# A nanobody against a strand and helix of an archaeal DUF559 protein

The surface covered by this nanobody comprised an exposed strand, nearby helices and the C-terminal segment of its target, an archaeal DUF559 domain-containing protein. All structures and outcomes described here were computed rather than measured.

Target sequence: MSWPNHLTKLSNESYKHFVAKAILFWILRDMKHDVSSEWKVPNGYVDLCDKTTRTLYEIEFHVSKSYRNRKIEQYRMPGYEIIIVDCTRLPSNVEEIRKYLEQFVVPD

Starting nanobody: QVQLQESGGGLVQAGGSLRLSCAASGSVDSIFSMGWYRQAPGKQRELLASINRRGYTNYADSVKDRFTISRDNAKNTVYLQINSLKPEDTAVYYCNSLNRENNVVDEDYWGQGTQVTVSS

Backbone model:
Amino acid sequence: MSWPNHLTKLSNESYKHFVAKAILFWILRDMKHDVSSEWKVPNGYVDLCDKTTRTLYEIEFHVSKSYRNRKIEQYRMPGYEIIIVDCTRLPSNVEEIRKYLEQFVVPD
Amino acid sequence: QVQLQESGGGLVQAGGSLRLSCAASGSVDSIFSMGWYRQAPGKQRELLASINRRGYTNYADSVKDRFTISRDNAKNTVYLQINSLKPEDTAVYYCNSLNRENNVVDEDYWGQGTQVTVSS
């Protein structure tokens, strides 16, 4: 079980994936949401779980829809919505990354 | 599936204004959010503004004082009011939508784009 309001980098996680996850994590924390990284679901771990809004966020750099659909079905949890944060178009500038990620955020 | 149709682009003098429209049709109830991007020649497509179904808006810092996104839910249309236009705003402007199906937001759709050209 991951620690509440704690951000975790996995050893095999790309730097780009971690940067996106970290920025999204802190967008949500600045909204005072209760957020956990690497949240356990029955068949794996999702990148971020926002318990305040019951939202699962998965940072995704792969273009394959069939790959993503199989992963999505592993993550389903009753009462939770899944947001696929499409990072195949992630900007290269940190402020642009932050604004790009805000379009996926479920607010209060 | 959702279809998006942009309109309202054109040639305008510097300092002028335009109102871009993006009309959505098809499975519009699936729309999670809609947004505006632009792409100038030789540059990457950049997000300008987005609005979700609850009315939460987000703007790029570069445009937040001059651009306003709004939504008419009855018409399934979002607008981008673009004021105080500068020659560097010249680009193709694209509407997109992020769409929800079965409690998953993973689909996106794009319009064909509308050209905005700002002359000095």

Numbering runs sequentially along each chain, without an antibody scheme. Residues belong to the binder unless identified as the target's.

## CDR2 and the target's C-terminal region

The first variant combined R54Y, N58Y and L98F. In CDR2, Arg54 had hydrogen-bonded to the backbone of target Asp108, and Asn58 to that of target Lys99 while touching target Glu102. In CDR3, Leu98 had rested against target Gln103 and Phe104. Against the starting nanobody, this variant won on predicted affinity by a wide margin and became the working design.

Tyr54 lay against target Val106 and Pro107, and Phe98 against target Phe104. Tyr58 covered target Lys99 and Tyr100 and hydrogen-bonded to target Glu96. Ser50 and Asn52 replaced Tyr37 as hydrogen-bond partners of target Gln103, while Asp61 lost its salt bridge to target Lys99. The rings probably buried more nonpolar surface, although none could be credited individually.

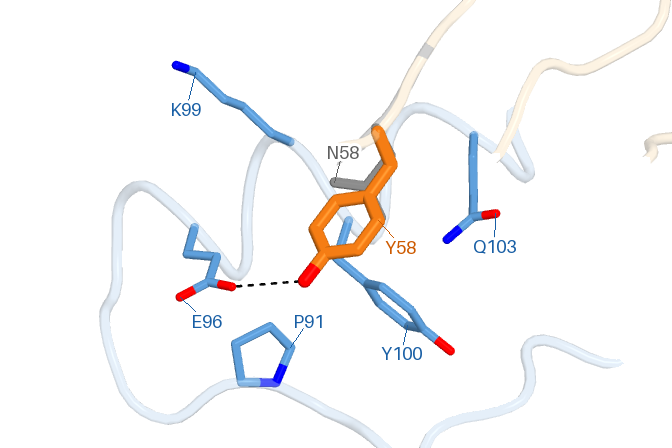
N58Y near target Glu96, Lys99 and Tyr100, overlaid in the new pose, with the old side chain gray, the new one orange and target residues blue. These views use one predicted model apiece and draw its polar contacts as dashes; the text follows the consensus of the predictions, so the two can differ.

## The CDR3 strand and the other loops

The next mutations were Y54D, N102Y and N103D. Tyr54 had covered target Val106 and Pro107, while the backbones of Asn102 and Asn103 had hydrogen-bonded to target Arg76 and Ile82, respectively. The variant lost much of its predicted affinity and could not be placed reliably. An aspartate facing a nonpolar patch may have been costly to strip of water.

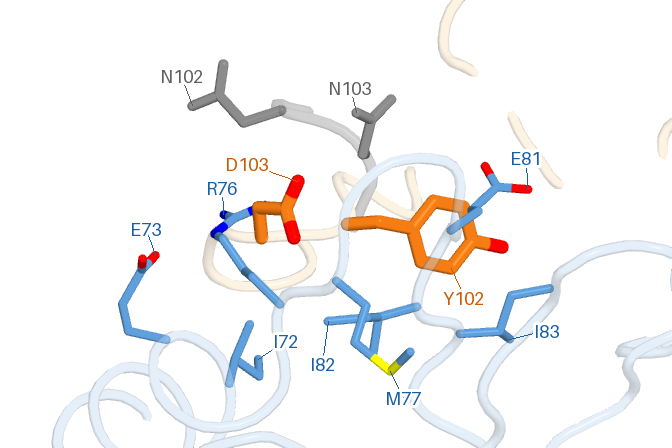
N102Y and N103D, laid onto the earlier pose near target Arg76, Glu81 and Ile82.

F32Y, F98N and V104T altered three hydrophobic contacts. Phe32 in CDR1 had touched target Ile83, Phe104 and Val106; Phe98 had met target Phe104; and Val104 had met target Ile72 and Ile82. For this binder, predicted association was strongly disfavored relative to the working design. No dependable structure emerged, but each mutation added a polar group, plausibly without a partner.

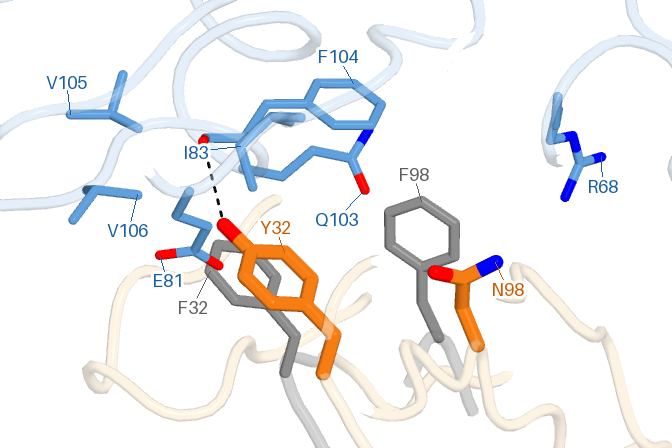
F32Y and F98N beside target Ile83, Phe104 and Val106.

F32L, V104I and V105I were examined next. Phe32 and Val104 had made the contacts just described, while Val105 had touched target Ile83 and formed backbone hydrogen bonds with target Ile82 and Ile84. Predicted binding was greatly diminished, and the binder's position was uncertain. Since all three residues stayed hydrophobic, shape probably mattered too.

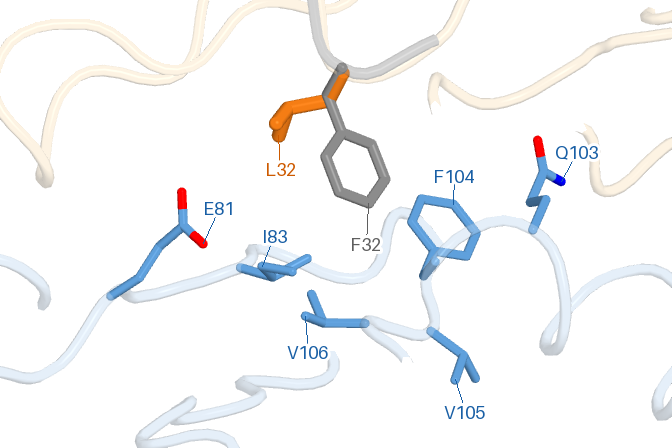
F32L, laid onto the earlier pose near target Ile83, Phe104 and Val106.

Y58R and N102S replaced the tyrosine spanning target Glu96, Lys99 and Tyr100 and the asparagine whose backbone met target Arg76. Against the working design, this variant lost heavily on computed affinity. The binder sat differently, with Ser102 only grazing target Lys65. Arg58 formed a salt bridge with target Glu102 but approached the like charge of target Arg98, apparently a poor exchange for the tyrosine's contacts.

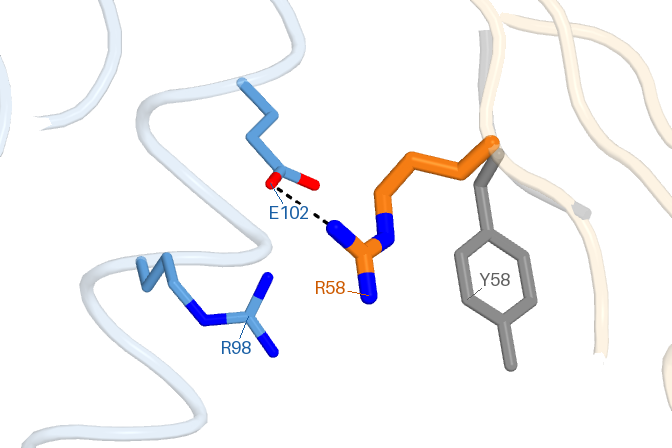
Y58R near target Arg98 and Glu102, with the old binder laid onto the new pose.

R100N, V104W and D106T all lay in CDR3. Arg100 had formed a salt bridge with target Glu81, Val104 had touched target Ile72 and Ile82, and Asp106 had paired with target Arg68 beside target Ile84. The variant gave up much of its modelled affinity and had no trustworthy placement. Removing the charge pairs or crowding the strand with tryptophan could have been responsible.

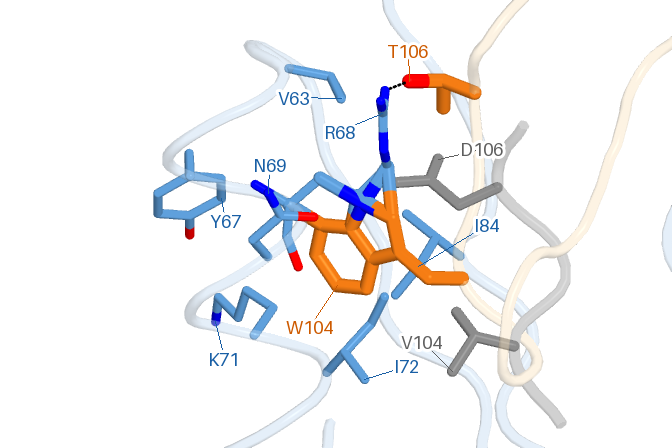
V104W and D106T among target Arg68, Ile72 and Ile84.

## Around target Gln103, Phe104 and Ile84

N52F and F98V changed the asparagine bonded to the backbone of target Gln103 and the ring against target Phe104. For the binder carrying both, modelled association was far less favorable than for the working design. Its geometry remained unresolved. Phenylalanine lacks asparagine's hydrogen-bonding amide, and valine may have been too short at position 98.

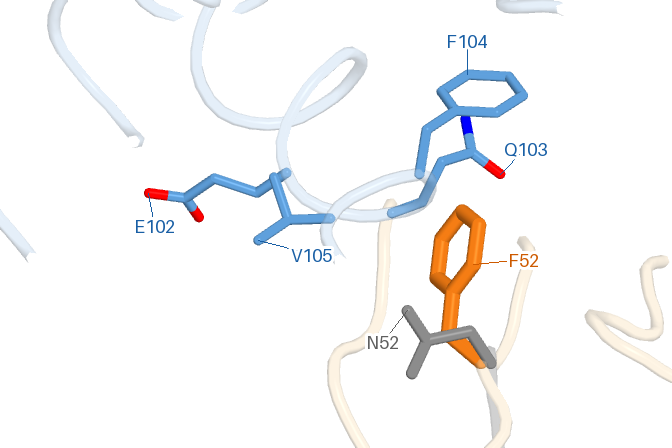
N52F, laid onto the earlier pose near target Glu102, Gln103 and Phe104.

S50A and V105I were then examined. Ser50 had hydrogen-bonded to target Gln103, and Val105 had paired with the target strand. Computed binding was sharply reduced. Ala50 merely brushed target Gln103, and although Ile105 kept the strand contacts and Tyr56 reached target Glu102, Phe32 lost touch with target Ile83. The missing hydroxyl, the extra methyl group or both may have disturbed a close fit.

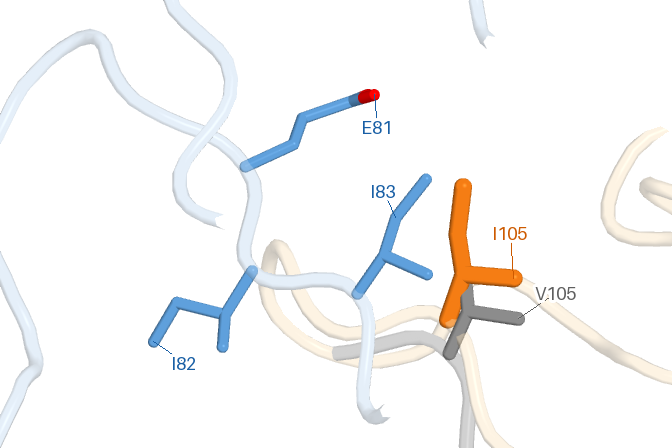
V105I beside target Glu81, Ile82 and Ile83.

Another variant carried S50H, D106R and E107M. Ser50 had bonded to target Gln103, Asp106 had engaged target Arg68 and Ile84, and Glu107 had scarcely reached target Lys65. It fell far behind the working design on predicted affinity. Without a reliable structure the cause was unclear, though histidine may have overfilled the serine's space.

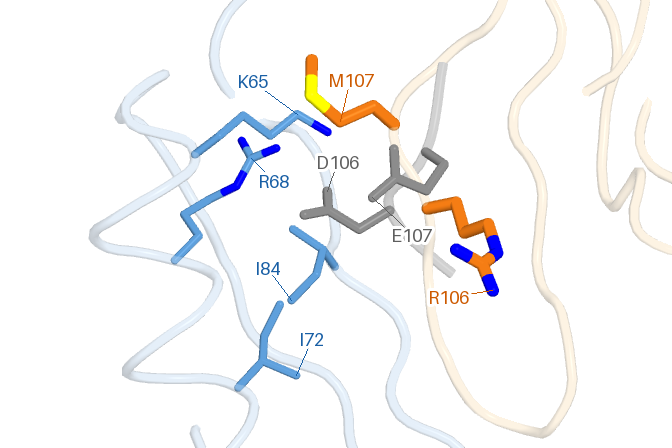
D106R and E107M, laid onto the earlier pose near target Lys65, Arg68 and Ile84.

F98Y and D106R changed the ring against target Phe104 and the aspartate paired with target Arg68. This variant gained predicted affinity and became the working design.

Tyr98 still touched target Phe104 and added a hydrogen bond to target Asp86. Arg106 gave up the salt bridge but hydrogen-bonded to target Asn69 and lay along target Ile72 and Ile84. Tyr56 also acquired hydrogen bonds to target Glu102 and the backbone of target Lys99. Both new side chains combined packing with a polar tip that found a partner, which may explain the gain, although their contributions were not separated.

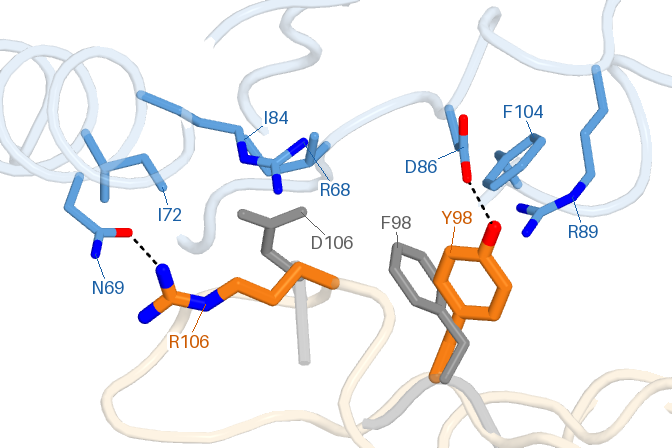
D106R and F98Y among target Asn69, Ile72, Ile84, Asp86 and Phe104.

## CDR2 along the target helix

Y58N, Y98L and R106T restored two starting residues and shortened a third side chain. Besides their packing, Tyr58, Tyr98 and Arg106 had hydrogen-bonded to target Glu96, Asp86 and Asn69, respectively. Association was predicted to be much less favorable than for the working design.

The binder shifted. Asn58 met target Lys99 and Glu102, Leu98 met target Gln103 and Phe104, and Thr106 hydrogen-bonded to target Arg68. Phe32, Tyr37 and Leu47 lost their respective contacts with target Ile83, Arg89 and Tyr100, suggesting that the larger side chains had together helped seat the nanobody.

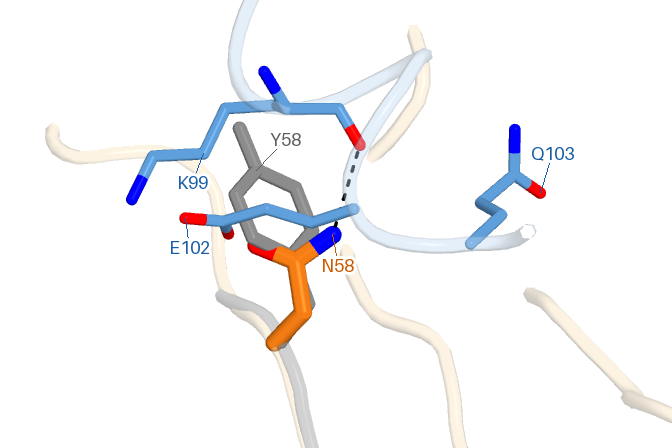
Y58N near target Lys99, Glu102 and Gln103, with the old binder laid onto the new pose.

Y58R, Y59K and N103E were examined together. Tyr58 had lain across target Glu96, Lys99 and Tyr100, Tyr59 had lacked a consistent partner, and Asn103 had paired with the backbone of target Ile82. Predicted binding was greatly weakened, and no arrangement was convincing. Losing the ring at position 58 was again a plausible cause.

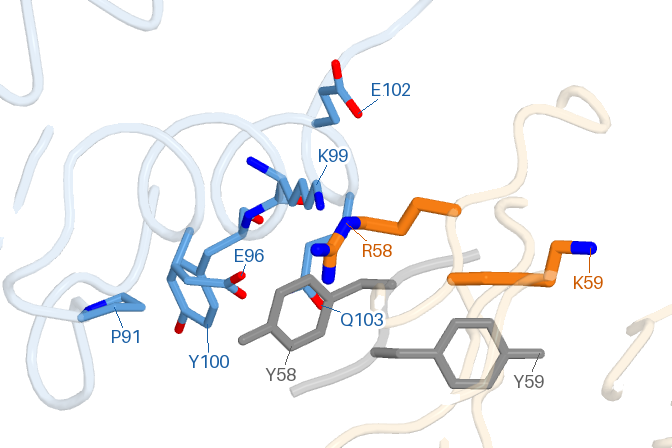
Y58R and Y59K near target Glu96, Lys99 and Tyr100.

S50Y, Y58L and V105W altered contacts with target Gln103, the helix around target Lys99, and target Ile83, respectively. Against the working design, the variant lost by a large margin on expected affinity. Its placement was uncertain, perhaps because bulky rings at positions 50 and 105 prevented a close approach.

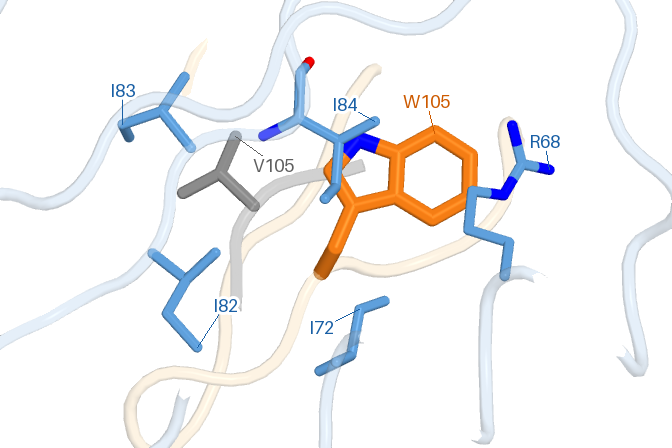
V105W, laid onto the earlier pose near target Ile82, Ile83 and Ile84.

Y58W, N102W and V104T followed. Tyr58 had bonded to target Glu96, the backbone of Asn102 to target Arg76, and Val104 had nestled against target Ile72 and Ile82. The variant shed much of its computed affinity and yielded no reliable complex. Either tryptophan's bulk or threonine's polarity could have interfered.

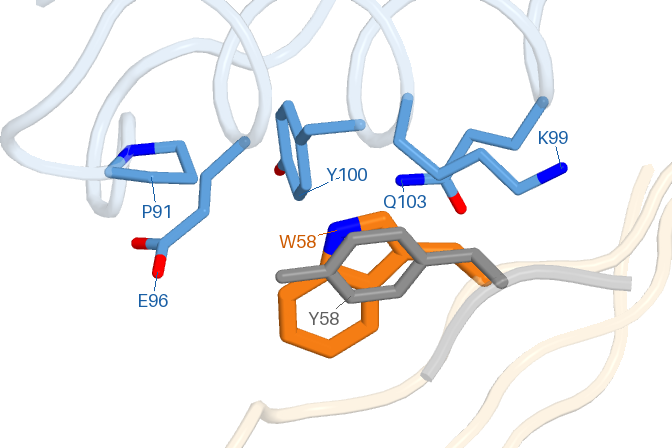
Y58W near target Glu96, Lys99 and Tyr100.

Y58F and R100N changed the residues that had hydrogen-bonded to target Glu96 and formed a salt bridge with target Glu81. For this binder, computed association was strongly disfavored relative to the working design. Its contacts could not be established. Because the ring remained, the result suggested a role for the tyrosine hydroxyl, the arginine or both.

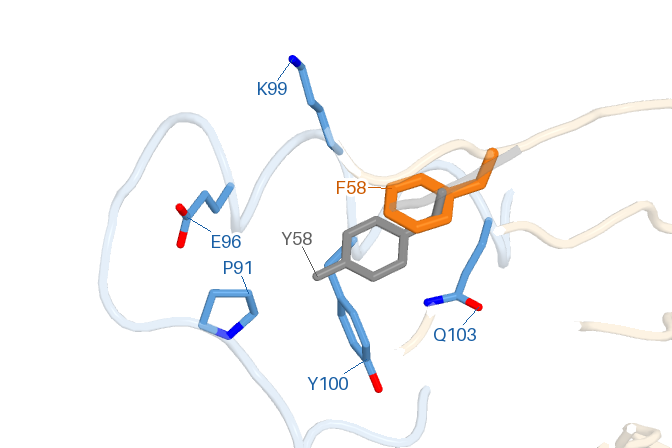
Y58F near target Glu96, Lys99 and Tyr100.

F32P and Y56T were also examined. Phe32 had covered target Ile83, Phe104 and Val106, while Tyr56 had lain along target Lys99, Glu102 and Gln103, hydrogen-bonding to the first two. Modelled binding was much diminished, with no dependable orientation. Removing two rings probably reduced packing, and proline may also have distorted CDR1.

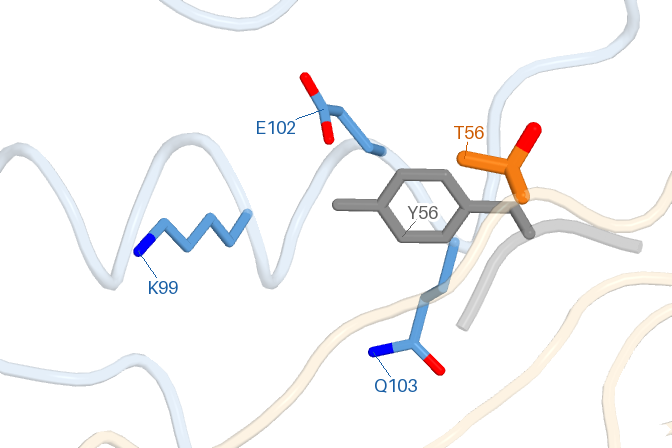
Y56T beside target Lys99, Glu102 and Gln103.

## The whole interface

The best design overall came from the F98Y and D106R variant. Relative to the start it carried R54Y, N58Y, L98Y and D106R, with far stronger predicted binding and a confidently modelled interface.

Final nanobody: QVQLQESGGGLVQAGGSLRLSCAASGSVDSIFSMGWYRQAPGKQRELLASINRYGYTYYADSVKDRFTISRDNAKNTVYLQINSLKPEDTAVYYCNSYNRENNVVREDYWGQGTQVTVSS

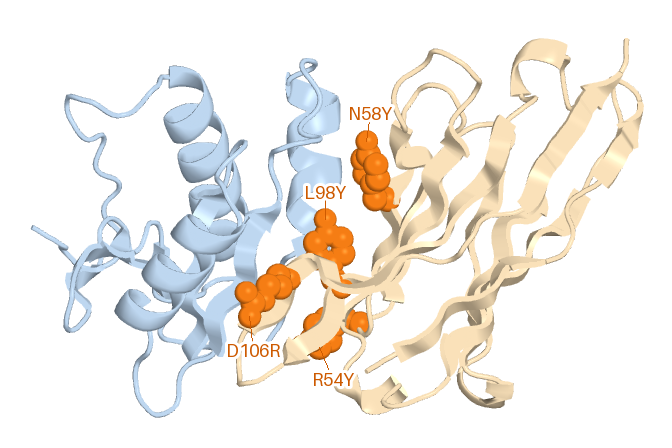
The final complex, with the target pale blue, the binder pale orange and side chains that differ from the start shown as orange spheres.

The predictions favored a CDR3 backbone paired with target Ile82 and Ile84, compact valines at positions 104 and 105, and Phe32 on the adjoining hydrophobic patch. Around this core they favored Tyr54 over target Val106 and Pro107, and tyrosines at 56, 58 and 98 that both packed and hydrogen-bonded to target Glu102, Glu96 and Asp86, respectively. Small, polar Ser50 and Asn52 suited target Gln103, while Arg100 and Arg106 reached target Glu81 and Asn69.

Because mutations always came in groups, these individual preferences remain inferences. Taken together, the predictions argued against enlarging positions 50, 104 or 105, adding polarity at 32 or 104, removing Arg100, or giving up the rings at 32, 54, 56, 58 and 98.